# Side-chain swaps in a minibinder against elongation factor P hydroxylase

The binder covers a patch of gammaproteobacterial elongation factor P hydroxylase where a long loop, rich in aromatic and charged residues, runs beside a helical surface of glutamines and small hydrophobic side chains. The 87-residue minibinder meets it mainly through helices 2 and 3. All structures and binding effects here are computed, not measured.

Target: MQHHCDDLVTLFDRCFAGDFNTRLRGGFAEPEYLPADVVSPSHRIHFTRDYFRSALHEVAHWCVAGAERRLLPDFGYWYAPDGRTAGQQQAFEQVEVKPQALEWLFCVAAGHRFDVSTDNLSGEATDPEPFRAKVRAQVLSYLEAGLKERPARFVEALLAFYRPGATLSADSFPESGRTPLPGADPESSELQTRPS

Starting binder: MNEEEREKYDFILEQLNKGIGIAKYFIENEDGLTPEIRQTLQELYAEMTEQRKELLKNPDPEKFPELKQEANGQFTFAIHIIDALDN

Each variant is built on and compared with the template, the best design so far. Swaps are always in the binder.

## Thr34Leu and Asp83Trp

This pair is predicted to reduce affinity. In the template, loop residue Thr34 hydrogen-bonds to target Gln94, and Asp83 on helix 3 forms a salt bridge with target Arg69. Neither replacement can keep its bond, but the variant cannot be placed reliably, and we cannot apportion the blame.

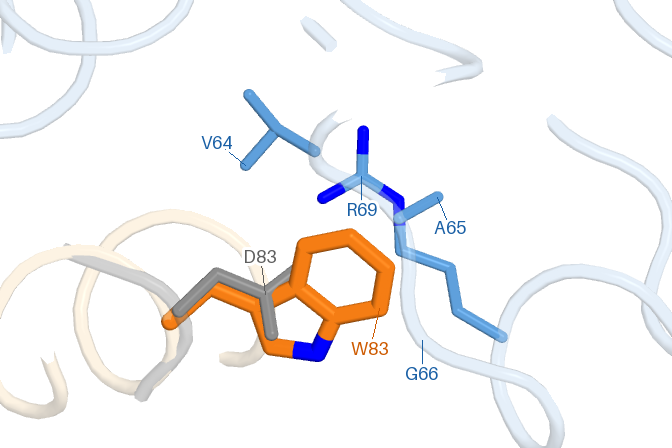
Asp83Trp, laid onto the template's pose near target Val64 and Arg69, with the old side chain gray, the new one orange and target residues blue. Throughout, dashed lines are the polar contacts of just the one model drawn; the text counts only contacts that most of the models share.

## Ala84Arg

Given Ala84Arg, we would expect diminished binding. Ala84, on helix 3, rests against target Val95. A long, charged side chain probably suits that greasy spot poorly, though there is no trustworthy pose to inspect.

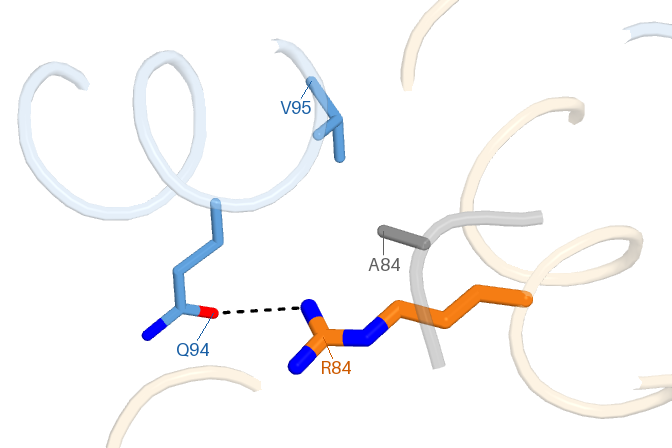
Ala84Arg beside target Gln94 and Val95.

## Ala84Phe

Ala84Phe brings a large predicted affinity gain and becomes the template. Where alanine reaches only target Val95, the ring also covers target Gln94, plausibly burying more surface. Elsewhere, binder Phe75 picks up target Pro73 and Phe75, while binder Phe11 and Lys68 lose their contacts with that loop.

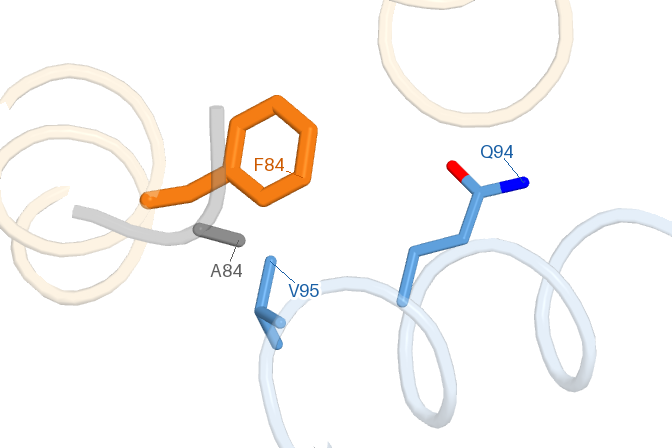
Ala84Phe beside target Gln94 and Val95.

## Asn72Lys

Asn72Lys seems to help modelled binding and is carried forward. Both side chains lie against target Phe75 from helix 3, and binder Asn87 loses its backbone hydrogen bond to target Lys98. These contacts do not explain the improvement.

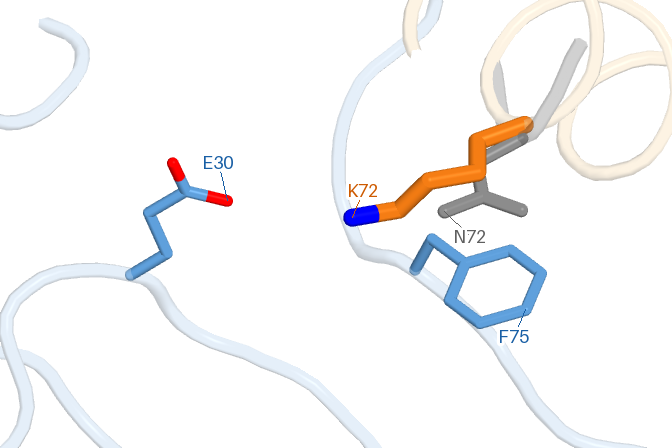
Asn72Lys with target Glu30 and Phe75.

## His80Tyr

His80Tyr is predicted to be roughly affinity-neutral, so histidine stays. Tyrosine preserves this helix 3 position's hydrogen bond to target Asp74 and its contact with target Val95. It also reaches target His61 and Arg69, apparently to little profit.

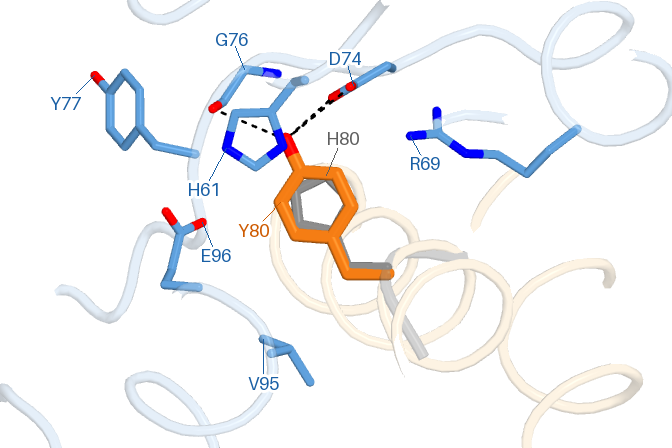
His80Tyr among target His61, Arg69, Asp74 and Val95.

## Ile37Trp and Phe84Gln

With these swaps, expected binding is greatly diminished. In the template, Ile37 on helix 2 sits against target Ala91, and Phe84 covers target Gln94 and Val95. The variant has no dependable pose. Tryptophan may crowd the interface, and glutamine gives up the aromatic face, so either could be responsible.

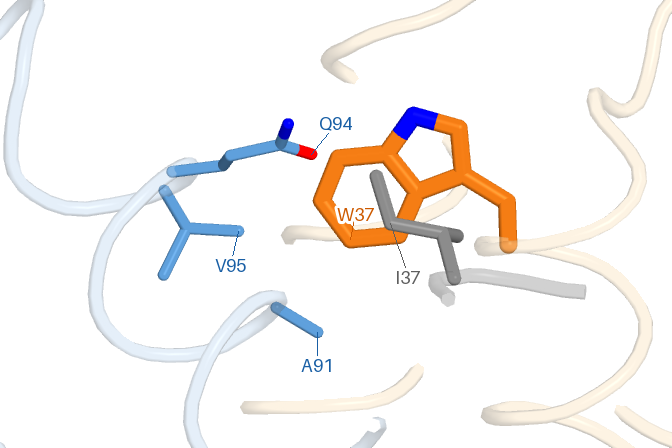
Ile37Trp near target Ala91, Gln94 and Val95.

## Ile37Val and Asp83Gly

This variant gives a large predicted affinity loss. Val37 still meets target Ala91 and adds target Gln94. Gly83, however, surrenders the salt bridge to target Arg69 and nearly all packing against target Val64 and Ala65. Binder Thr40 and Leu44 also come off target Trp78.

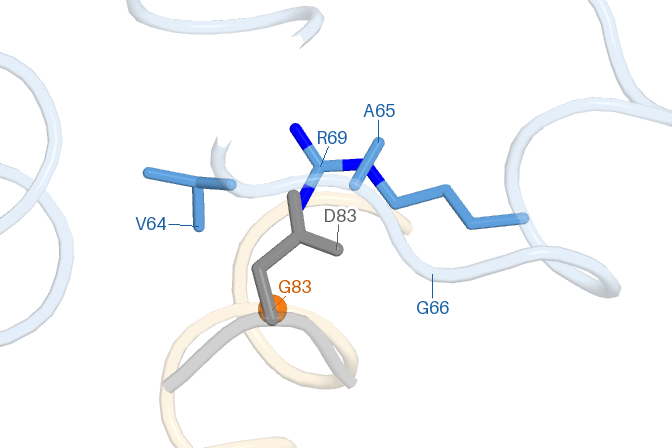
Asp83Gly with target Val64, Ala65, Gly66 and Arg69.

## Phe84Glu

Phe84Glu seems to hurt computed binding badly. Glutamate keeps contact with target Val95 but lets go of target Gln94 and Lys98, and binder Glu36 loses its hydrogen bond to that glutamine. The likely cost is replacing a broad nonpolar ring with a carboxylate that prefers water.

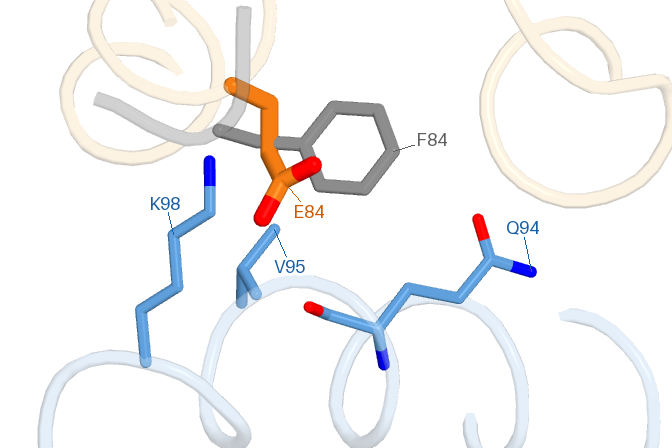
Phe84Glu beside target Gln94, Val95 and Lys98.

## Thr34Phe and Asp83Lys

The prediction classes this pair as strongly affinity-reducing. Phe34 touches target Gln94 without threonine's hydrogen bond. Lys83 bonds to the backbone of target Leu72, but puts a positive charge where target Arg69 had an acidic partner. The binder shifts its pose, suggesting that one or both of the lost polar links help hold it in register.

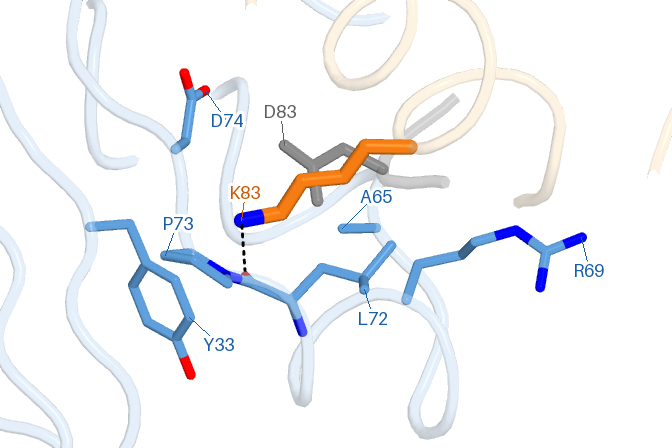
Asp83Lys near target Arg69, Leu72 and Asp74, with the old binder laid onto the new pose.

## Asp83Gly

Given Asp83Gly alone, we would expect weaker binding. The salt bridge to target Arg69 disappears, and glycine only grazes the surface that aspartate covers. This isolates a contribution from Asp83. The drop is smaller than when Ile37Val accompanies it, so shortening Ile37 probably carries its own cost in that pair.

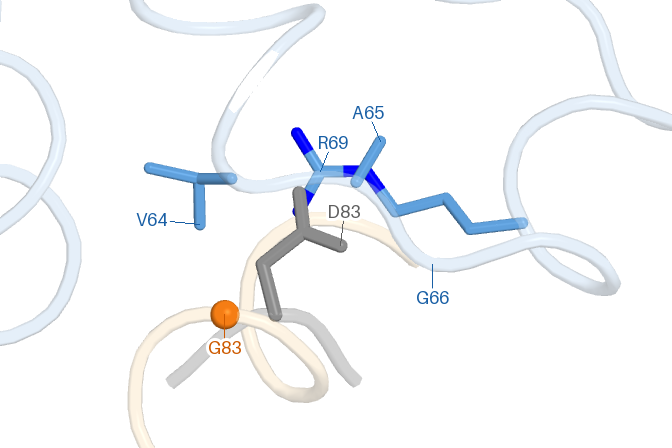
Asp83Gly beside target Val64, Ala65, Gly66 and Arg69.

## Lys72Tyr and Ile79Glu

Together these produce a large loss in predicted affinity. Tyr72, like lysine, lies against target Phe75. On helix 3, Ile79 packs against target Arg69 and Asp74, whereas Glu79 forms a salt bridge with the arginine but sits close to the aspartate's like charge. Binder Phe11 and Gln15 also leave target Phe75. Repulsion may outweigh the new bridge, though the tyrosine could contribute too.

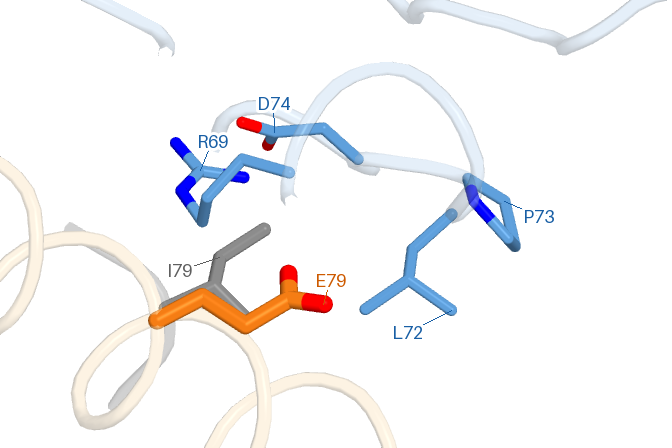
Ile79Glu among target Arg69, Leu72, Pro73 and Asp74.

## Gln15Tyr and Ile81Val

This pair appears to help modelled binding, and both swaps enter the template. On helix 1, Gln15 touches target Phe75, while Tyr15 spans that residue and target Pro73. Position 81, on helix 3, merely brushes target Val95 either way. Aromatic rings pack well against proline, making tyrosine the likelier contributor, but neither swap is tested alone.

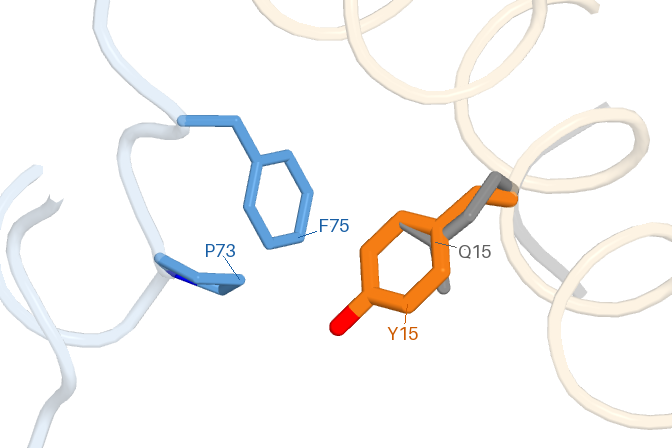
Gln15Tyr with target Pro73 and Phe75.

## Glu66Leu

Glu66Leu is computed to be about affinity-neutral and is not kept. Glu66, on helix 3, only skims target Tyr79 and Pro81, and leucine finds no lasting contact. The position seems too peripheral for added hydrophobicity to matter.

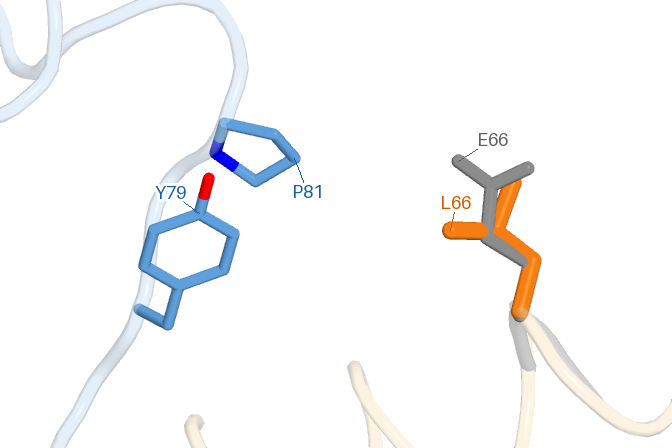
Glu66Leu near target Tyr79 and Pro81.

## Gln74Lys and His80Arg

Expected binding is essentially unaltered by this pair, and the template stands. On helix 3, Lys74 trades glutamine's glancing contact with target Trp78 for packing against target Tyr79. Arg80 replaces histidine's hydrogen bond with salt bridges to target Asp74 and Glu96, but approaches the positive charge of target Arg69. Attraction and repulsion may roughly cancel.

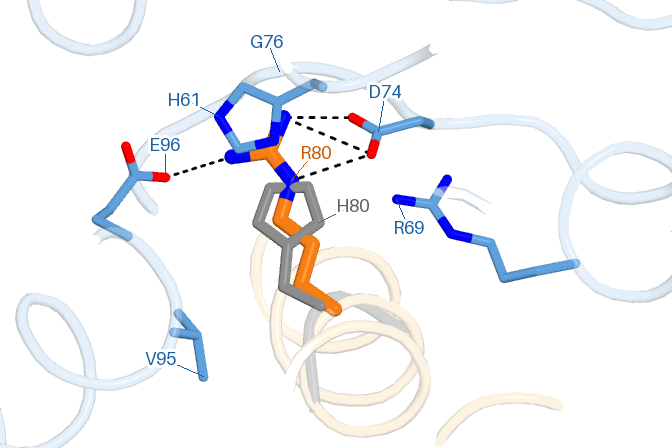
His80Arg among target His61, Arg69, Asp74, Val95 and Glu96.

## Glu66Asp and Lys72Glu

This variant comes out near parity in predicted affinity and is set aside. Asp66 makes no persistent contact. Glu72 loses the salt bridge that Lys72 makes to target Glu30 in the current template, yet still lies against target Phe75. Tolerance of the charge reversal suggests that the bridge contributes little.

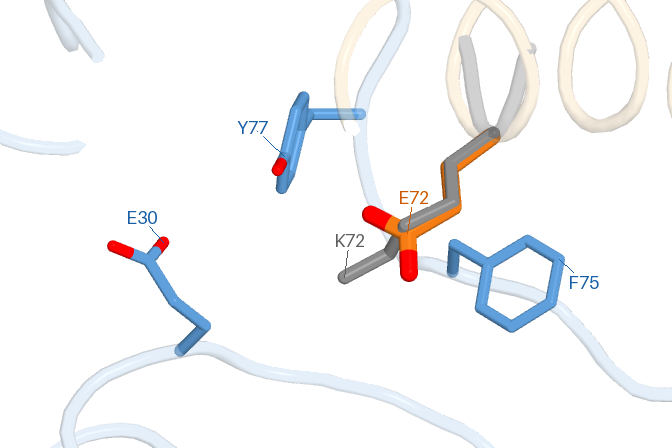
Lys72Glu with target Glu30, Phe75 and Tyr77.

## Thr76Ser

Thr76Ser looks neutral for modelled binding, so threonine stays. From helix 3, either hydroxyl hydrogen-bonds to the backbone of target Phe75. Serine gives up packing against target Tyr77, which appears dispensable.

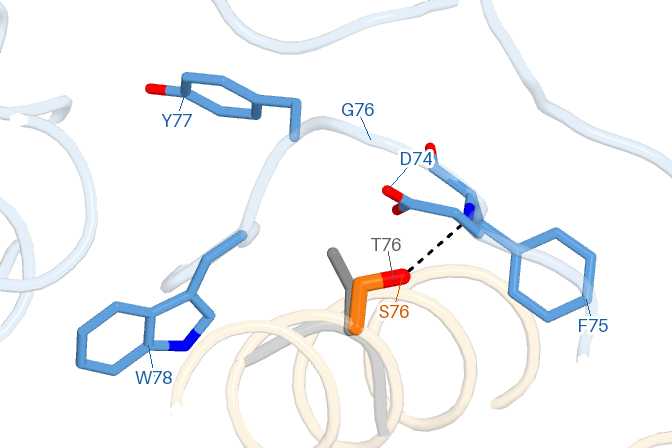
Thr76Ser beside target Phe75, Gly76 and Tyr77.

## Gln15Tyr, Asn72Lys, Ile81Val and Ala84Phe together

The best design carries these four swaps. It has a confidently modelled interface and is predicted to bind far better than the start.

Final binder: MNEEEREKYDFILEYLNKGIGIAKYFIENEDGLTPEIRQTLQELYAEMTEQRKELLKNPDPEKFPELKQEAKGQFTFAIHVIDFLDN

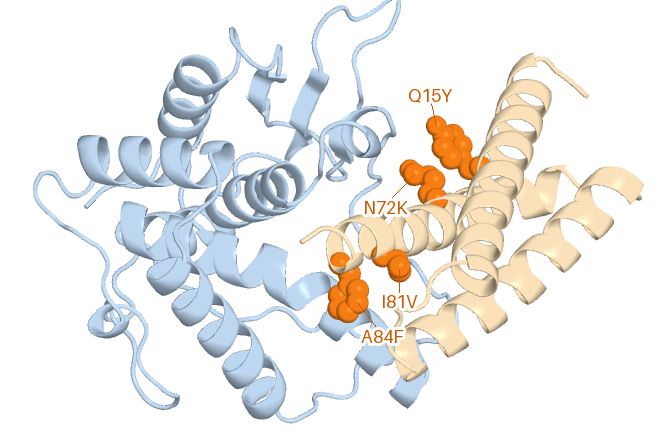
The whole final complex, with the target pale blue, the binder pale orange and the side chains that differ from the start as orange spheres.

## What this target wants from a binder

The predictions favor a nonpolar anchor and an acidic one, side by side at the end of binder helix 3. Phe84 covers target Gln94 and Val95, and does much better than alanine or glutamate, while arginine falls below even alanine. Asp83 pairs with target Arg69, and every variant that replaces it fares worse.

Along the target's Pro73 to Phe75 stretch, the favored binder offers the rings of Phe11, Tyr15 and its own Phe75, together with Ile79 and a long side chain at position 72 whose charge seems secondary. Against the helical surface, it keeps Thr34 bonded to target Gln94 and Ile37 on target Ala91. The evidence for binder positions 15, 34, 37 and 79 comes only from paired swaps, and binder Phe11 and Phe75 are never varied.

Binder position 76 accepts either small hydroxyl side chain, position 80 tolerates several polar partners for target Asp74, and position 66 matters little. The predictions argue against charge at binder position 84 and against losing the acid at 83. More tentatively, they disfavor resizing Ile37 or placing a carboxylate beside target Asp74.